The target was the conjugal transfer protein TraF from the Asgard group, or possibly one domain of it. Its binding site lay mainly on helices, with neighboring strands and loops, and mixed hydrophobic side chains with basic and polar ones. The binder was a nanobody, numbered here sequentially rather than by an antibody convention.

Target sequence: MLEWISQDIFPNFIRMNENVIAYFYSPQCGACKFQTPVLEQITSIFGNKIHIGQIDVMTNNRLAMEYGITATPTLMFFKKGKKVRFKFKGNRVDRLLGAQDFNRLRGVVNFLINMKII

Starting nanobody: DVQLVESGGGLVQPGGSLRLSCAYSGSISNIFAMDWYRQAPGKERELVAGILWLGGGYADSTNYADSVKGRFTISRDSAKNTVYLQMNSLKPEDTAVYYCNAGSLEDLEVYNYWGQGTQVTVSS

Computed backbone of the complex, before any changes:
């Protein structure tokens, strides 16, 4: 289930939950109209093993600036309170830019859940 | 690369049962899901059942098309590297070629691997 997360709550949200997606969104974002339903499907499949926080960048600009959010939707991933980096097209990235389809997210979340930190 | 081999199809009377098997091999460490699809003549290939591999001692997550809920069961045996589709209370509408699919994730790209398919025919 997607949770609306303010910038003040965000640090506790990522610390208290083992597997987190930070979903940076805006009301004016056309691609977010497609991304949101896909993320709802992800929560339905994975249950309490994944927590998705939806952050409106228009009303949480401090957090968006802190994480360098320049486009929406942007997905960032956290495991046990730590930002996660993925290999993507030969590079290490810490975010997914633009709308992501269900099958990709199903795979990425499965990988996040099974990832070991340190 | 992942290799998939389906088996267990055949001809069965309405109300009967079949168990399909999908043996998987190769580069299996990146597989995150196994799905069964079917395609009837003149129709699009459709998802029948899926099983999500959570690993690490977590229970697998399964999902089904509405048309098969309560009649079909997807399961796996990791010791045998095999996914099963138990099909009960079969109807003529279940007649199709059934395909096994493996979803694999590498570098945030999803690769889909397909078997050759197995024919299921439900007829009097």
């Amino acid at each position: 289930m997607l949770e609306w997360i303010s910038q003040d709550i965000f640090p506790n949200f990522i610390r208290m939950n083992e597997n987190v997606i930070a979903y940076f969104y805006s009301p004016q974002c056309g691609a977010c109209k497609f991304q949101t339903p896909v993320l709802e499907q992800i929560t339905s499949i994975f249950g309490n093993k994944i927590h998705i926080g939806q952050i409106d960048v228009m009303t949480n600009n401090r957090l968006a600036m802190e994480y360098g959010i320049t486009a929406t939707p942007t997905l960032m991933f956290f495991k046990k309170g730590k930002k996660v980096r993925f290999k993507f097209k030969g590079n290490r990235v810490d975010r997914l830019l633009g709308a992501q389809d269900f099958n990709r997210l199903r795979g990425v979340v499965n990988f996040l859940i099974n990832m070991k930190i340190i | 690369d992942v290799q998939l081999v389906e088996s267990g199809g055949g001809l069965v009377q309405p109300g009967g049962s079949l168990r399909l098997s999908c043996a998987y091999s190769g580069s299996i460490s990146n597989i995150f899901a196994m799905d069964w699809y079917r395609q009837a003549p003149g129709k699009e290939r459709e998802l029948v059942a899926g099983i999500l591999w959570l690993g690490g001692g977590y229970a697998d997550s399964t999902n089904y098309a509405d048309s098969v809920k309560g009649r079909f069961t997807i399961s796996r045996d990791s010791a045998k590297n095999t996914v099963y589709l138990q099909m009960n209370s079969l109807k003529p509408e279940d007649t199709a070629v059934y395909y096994c699919n493996a979803g694999s994730l590498e570098d945030l790209e999803v690769y889909n691997y397909w078997g050759q398919g197995t024919q299921v025919t439900v007829s009097s």

All structures and binding outcomes were computational estimates, and none was measured. In the starting model, the nanobody's CDR1 and CDR3 loops met the target helix bearing Arg104, Arg106 and Asn110, while CDR2 reached target Ile45, Phe46 and Lys49. Each variant was built on, and compared with, the best design so far, called the reference.

## Variant 1: Phe32Leu + Leu52Val

The Phe32Leu + Leu52Val mutant looked like a large step backward in predicted binding. Phe32 in CDR1 had rested on target Arg106, Gly107 and Asn110, and Leu52 in CDR2 on target Ile45, Phe46 and Arg106. Both replacements were smaller and may have left gaps, but the variant could not be placed reliably, so its contacts were unknown.

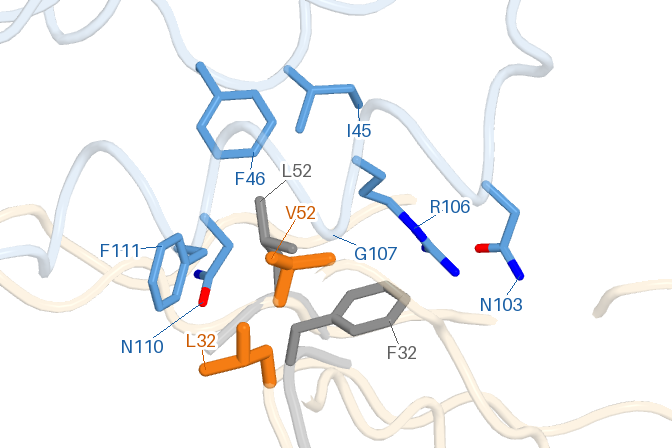
Phe32Leu + Leu52Val laid onto the reference pose near target Phe46, Arg106 and Asn110, with old side chains gray, new ones orange and target residues blue. Throughout, dashed lines are the polar contacts of just the one model drawn; only those that persist from model to model count as bonds in the text.

## Variant 2: Leu54Ser + Leu108Arg

For Leu54Ser + Leu108Arg, the predicted verdict was strongly unfavorable. Leu54 in CDR2 had lain against target Phe46 and Lys49, and Leu108 in CDR3 against target Phe86 and Phe88. No dependable pose emerged. Trading two hydrophobic side chains for a small hydroxyl and a positive charge probably weakened packing, though their separate costs were unresolved.

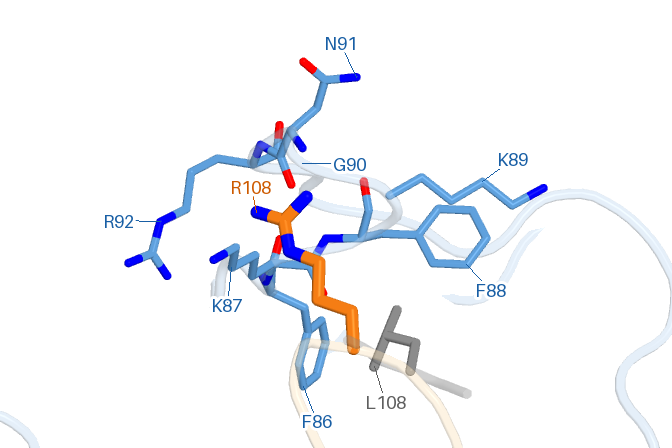
Leu108Arg overlaid on the reference pose beside target Phe86, Lys87 and Phe88.

## Variant 3: Leu54Tyr + Val110Phe

With Leu54Tyr + Val110Phe introduced, binding was predicted to be severely impaired. Besides its packing, Leu54 had made a backbone hydrogen bond to target Asn114, while Val110 in CDR3 had touched target Asn103 and Arg104. Either new ring might have crowded its surroundings, but the modelled complex was too uncertain to show this.

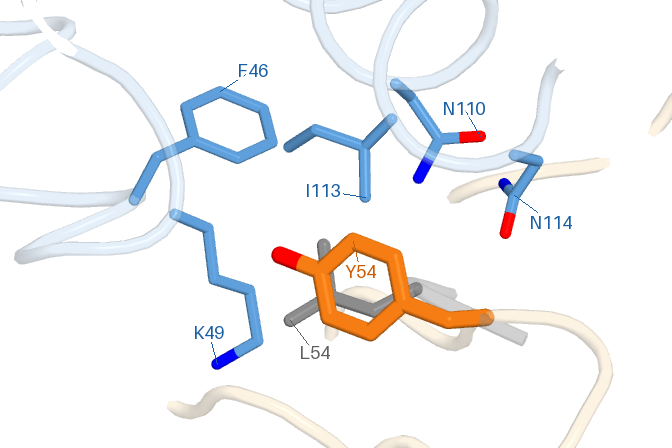
Leu54Tyr near target Phe46, Lys49 and Asn114.

## Variant 4: Phe32Thr + Asp35Leu

Phe32Thr + Asp35Leu appeared to be a major setback for computed binding. Threonine offered much less surface than the ring that had covered target Gly107, and leucine could not reproduce the salt bridge between Asp35 in CDR1 and target Arg106. Either loss could account for the absence of a credible pose.

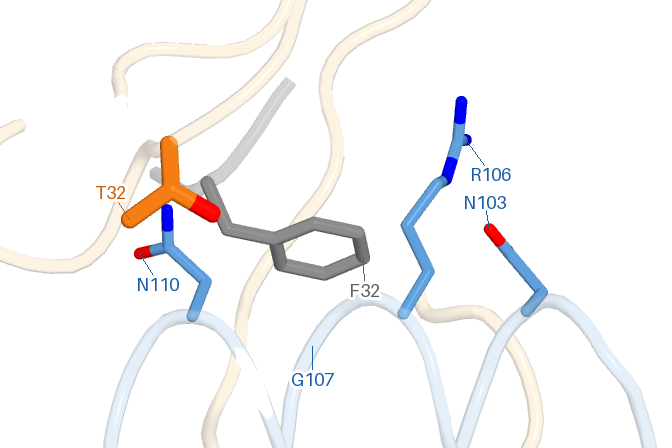
Phe32Thr superimposed on the reference pose near target Arg106, Gly107 and Asn110.

## Variant 5: Tyr58Met

The prediction for Tyr58Met was very unfavorable. Tyr58 in CDR2 had leaned on target Lys49 and Ile113, and with methionine the binding mode was unresolved. A flat ring can support both a lysine's aliphatic stem and a branched hydrocarbon, so the loss suggested that hydrophobicity alone was insufficient here.

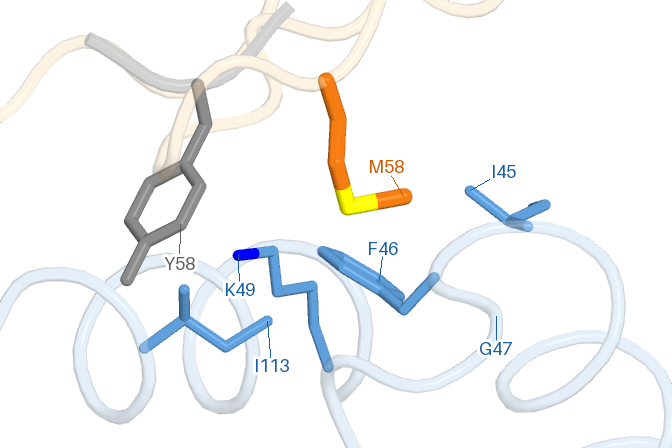
Tyr58Met beside target Lys49 and Ile113.

## Variant 6: Asp35Glu

Introducing Asp35Glu sharply reduced predicted binding. Glutamate kept the charge that had paired with target Arg106 but added a methylene group, and the nanobody no longer had a well-defined position. The salt bridge, or the space around it, apparently suited the shorter acid.

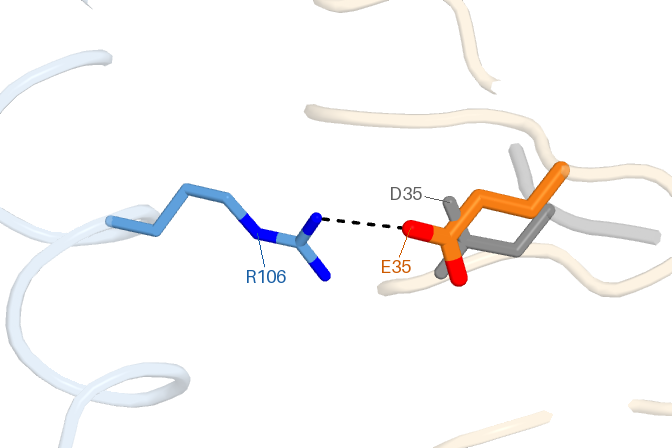
Asp35Glu with target Arg106.

## Variant 7: Ala33Thr + Leu54Pro

The Ala33Thr + Leu54Pro mutant looked far weaker in the predictions. Ala33 in CDR1 had only grazed target Arg106, whereas Leu54 had provided both packing and a backbone bond to target Asn114. Proline restricts the backbone and lacks an amide hydrogen, so it may have distorted CDR2. With no trustworthy pose, threonine could not be excluded as a cause.

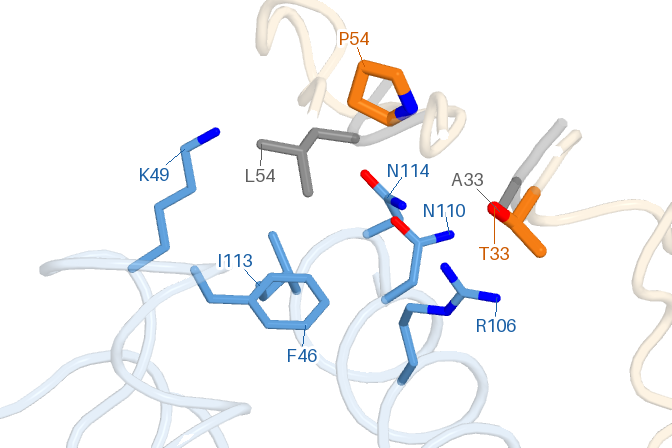
Ala33Thr + Leu54Pro near target Phe46, Arg106 and Asn114.

## Variant 8: Leu105Phe + Glu109Gly

For Leu105Phe + Glu109Gly, the computed verdict was heavily negative. In CDR3, Leu105 had sat on target Gly107 and Val108, and Glu109 had formed a salt bridge with target Arg104. Glycine removed that charge and may have loosened the loop. The variant's placement was uncertain, leaving the effect of phenylalanine unknown.

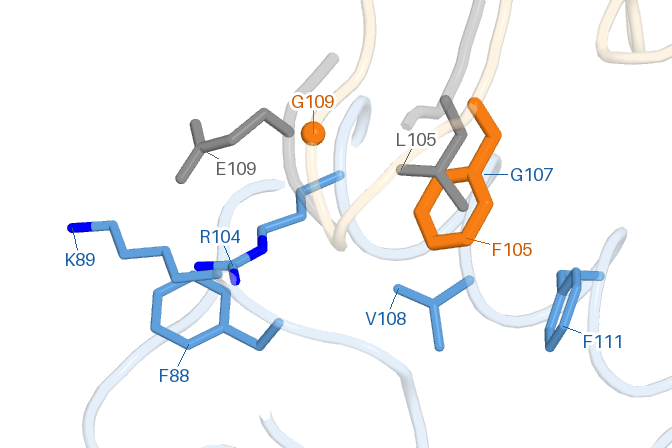
Leu105Phe + Glu109Gly near target Arg104, Gly107 and Val108.

## Variant 9: Tyr58Asn + Asp107Ile

Once Tyr58Asn + Asp107Ile were introduced, expected binding fell steeply, and no reliable complex was obtained. Asparagine removed the ring that had met target Lys49 and Ile113, echoing the methionine result. Asp107 in CDR3 had merely brushed target Lys87, Phe88 and Lys89, although losing an acid near two lysines may also have mattered.

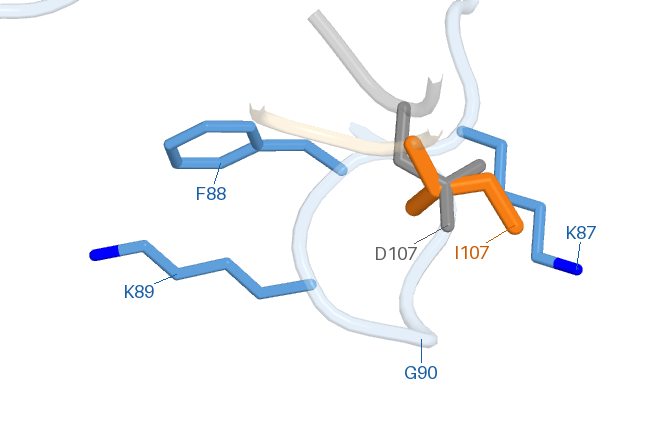
Asp107Ile laid onto the reference pose beside target Lys87, Phe88 and Lys89.

## Variant 10: Leu105Met

Leu105Met looked like a step backward in modelled binding. Leucine's contacts with target Gly107 and Val108 gave way to an indeterminate pose. A helical glycine leaves a shallow hollow, which flexible methionine may have filled less well than a more rigid side chain.

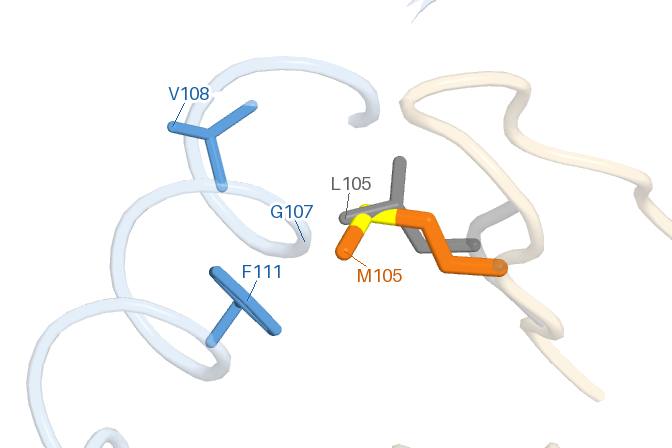
Leu105Met near target Gly107, Val108 and Phe111.

## Variant 11: Leu54Phe + Leu108Phe

The predicted verdict on Leu54Phe + Leu108Phe was markedly unfavorable. The leucines had nestled against target aromatics, Leu54 at Phe46 and Leu108 at Phe86 and Phe88. Since both positions stayed hydrophobic, shape was the likelier problem at one or both, though no convincing pose was available to locate it.

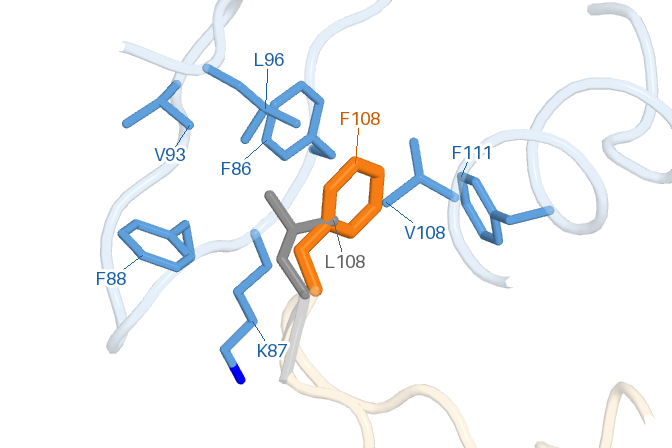
Leu108Phe beside target Phe86, Phe88 and Leu96.

## Variant 12: Leu54Ser

When Leu54Ser was introduced alone, predicted binding was impaired and the pose was again uncertain. Serine could still offer a backbone bond to target Asn114, so lost packing on target Phe46 and Lys49 was the likelier cause. The decline was smaller than in variant 2, suggesting that Leu108Arg had carried its own cost.

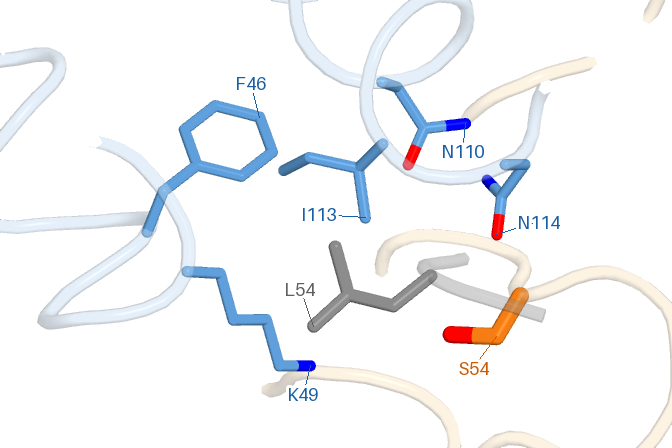
Leu54Ser near target Phe46, Lys49 and Asn114.

## Variant 13: Leu52Asn

The Leu52Asn mutant looked like an improvement in predicted binding and became the reference. Leucine had packed against target Ile45, Phe46 and Arg106. Asparagine kept the Ile45 contact, gave up Phe46 and formed a hydrogen bond to Arg106, while nanobody Leu108 gained contact with target Leu96. At this border between hydrophobic and charged surface, a polar partner for the arginine seemed worth more than the lost packing.

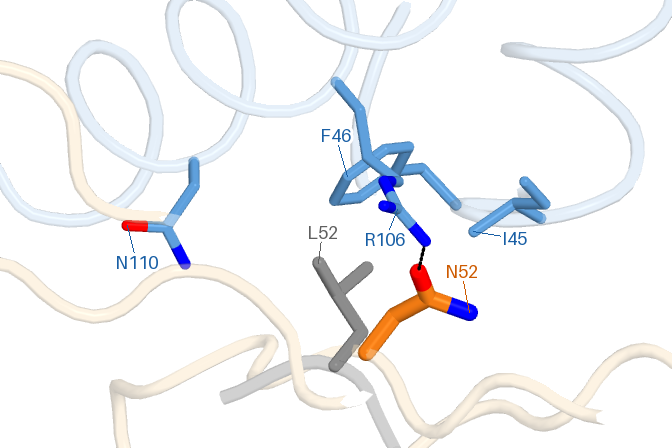
Leu52Asn with target Ile45, Phe46 and Arg106.

## Variant 14: Phe32Trp + Trp53Phe

For Phe32Trp + Trp53Phe, the computed verdict was far worse than for the Asn52 reference. Phe32 had covered target Arg106, Gly107 and Asn110, and Trp53 in CDR2 had bonded to Asn110 through its backbone. The larger ring at position 32 may have fitted poorly, or the smaller one at 53 may have supported the loop less well. No secure pose distinguished these possibilities.

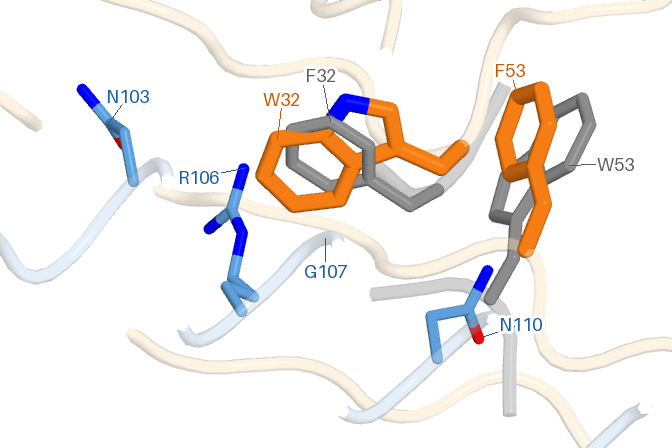
Phe32Trp + Trp53Phe near target Arg106, Gly107 and Asn110.

## Variant 15: Gly55Arg + Leu105Phe

With Gly55Arg + Leu105Phe introduced, predicted binding improved, and both were carried forward alongside Asn52. Gly55 in CDR2 had scarcely reached target Asn114, whereas arginine lay against it and made a backbone hydrogen bond to it, as nanobody Gly56 lost its own. Phe105 retained leucine's contacts with target Gly107 and Val108 and extended to target Phe111.

Nanobody Phe32 also gained a backbone bond to target Asn110, Leu54 reached target Ile113, and Asn52 shifted from target Ile45 to Phe46. Neither mutation could be credited alone, but the accommodation of Phe105 pointed to Glu109Gly as the likelier liability in variant 8.

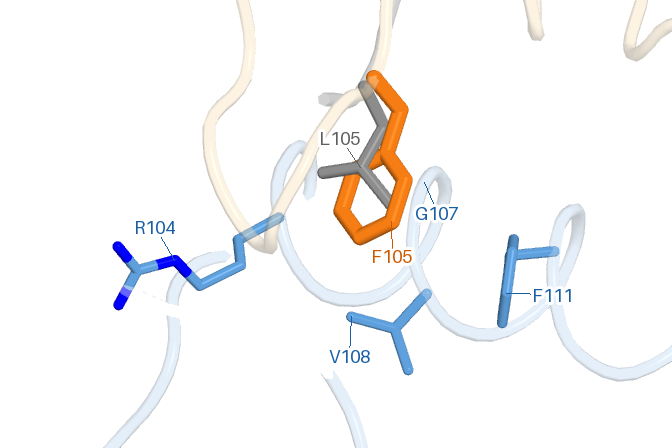
Leu105Phe with target Gly107, Val108 and Phe111.

## Variant 16: Ala33Leu + Gly50Thr

Ala33Leu + Gly50Thr looked like a large step backward for predicted binding. Leu33 pressed on target Arg106, which alanine had hardly met, and Thr50 in CDR2 approached it where glycine had made no steady contact. Nanobody Asn52 lost its hydrogen bond to that arginine, suggesting that the added bulk disturbed a useful polar arrangement. Nanobody Asp107 exchanged contact with target Lys87 for packing on Phe88 and a bond to the Lys89 backbone, which evidently did not compensate.

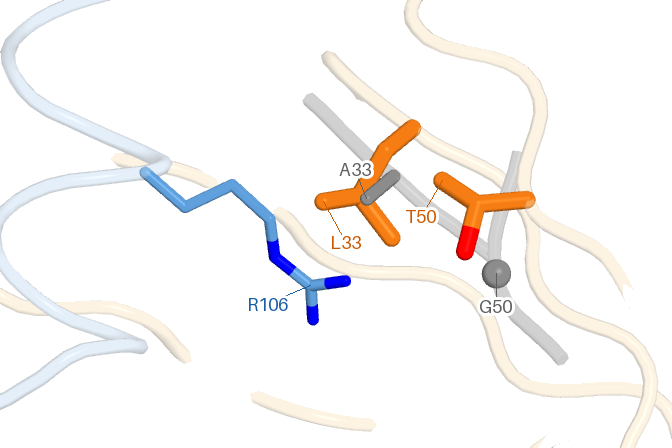
Ala33Leu + Gly50Thr beside target Arg106.

## Variant 17: Asn52His + Glu106Val

For Asn52His + Glu106Val, the predicted verdict was favorable, and the pair was retained. Histidine preserved asparagine's hydrogen bond to target Arg106 and contact with Phe46, and added packing on Ile45 and Arg106. Nanobody Leu54 gained contact with target Asn110, Tyr58 a hydrogen bond to target Asn19, and framework Ser61 contact with target Phe46. Position 106 in CDR3 had no steady target contact before or after. Histidine thus offered the more visible explanation, although an indirect effect of valine remained possible.

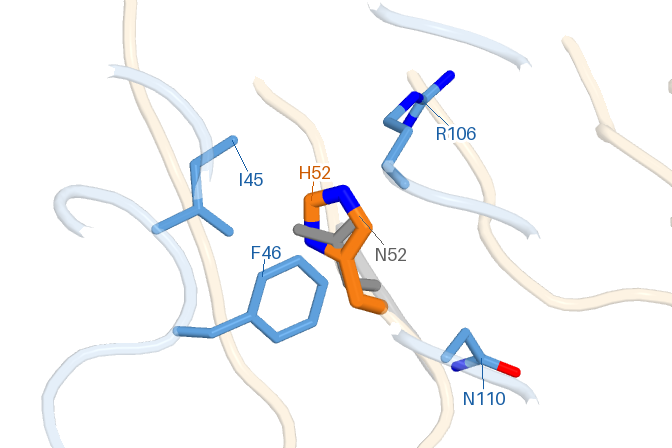
Asn52His with target Ile45, Phe46 and Arg106.

## What the target favored

The best design was variant 17, which differed from the start by Leu52His + Gly55Arg + Leu105Phe + Glu106Val. Its predicted binding was far better, and its interface was modelled with confidence.

Final nanobody: DVQLVESGGGLVQPGGSLRLSCAYSGSISNIFAMDWYRQAPGKERELVAGIHWLRGGYADSTNYADSVKGRFTISRDSAKNTVYLQMNSLKPEDTAVYYCNAGSFVDLEVYNYWGQGTQVTVSS

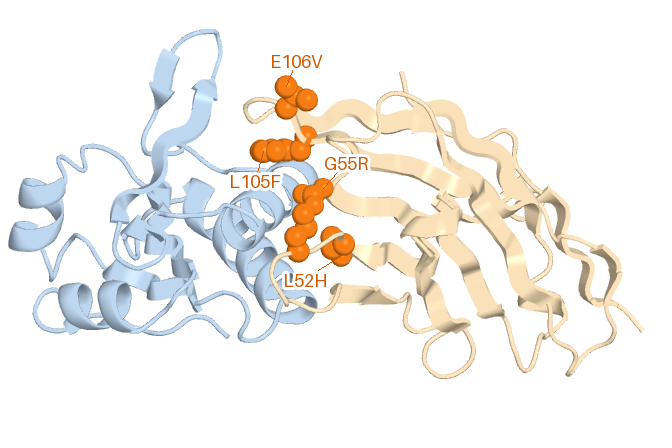
The final complex, with the target pale blue, the nanobody pale orange and side chains that differ from the start as orange spheres.

The predictions favored a close fit around target Arg106: the short acid Asp35 for a salt bridge, and a residue at nanobody position 52 able to hydrogen-bond, with histidine also covering target Ile45 and Phe46. A second nanobody acid, Glu109, paired with target Arg104.

Around these polar contacts, the favored design placed Phe32 and Phe105 over target Gly107, Leu54 and Tyr58 against target Lys49 and Ile113, and Leu108 against target Phe86, Phe88 and Leu96. The backbone of nanobody Trp53 and Arg55 bonded to the target's helical asparagines, Trp53 to Asn110 and Asn114, and Arg55 to Asn114.

The predictions disfavored lengthening Asp35, placing serine at nanobody position 54, and substituting methionine at 58 or 105. With less certainty, because the mutations came in pairs, they also argued against removing either salt bridge, replacing Phe32 or Leu108, putting rings at 54, and enlarging positions 33 and 50 beside target Arg106.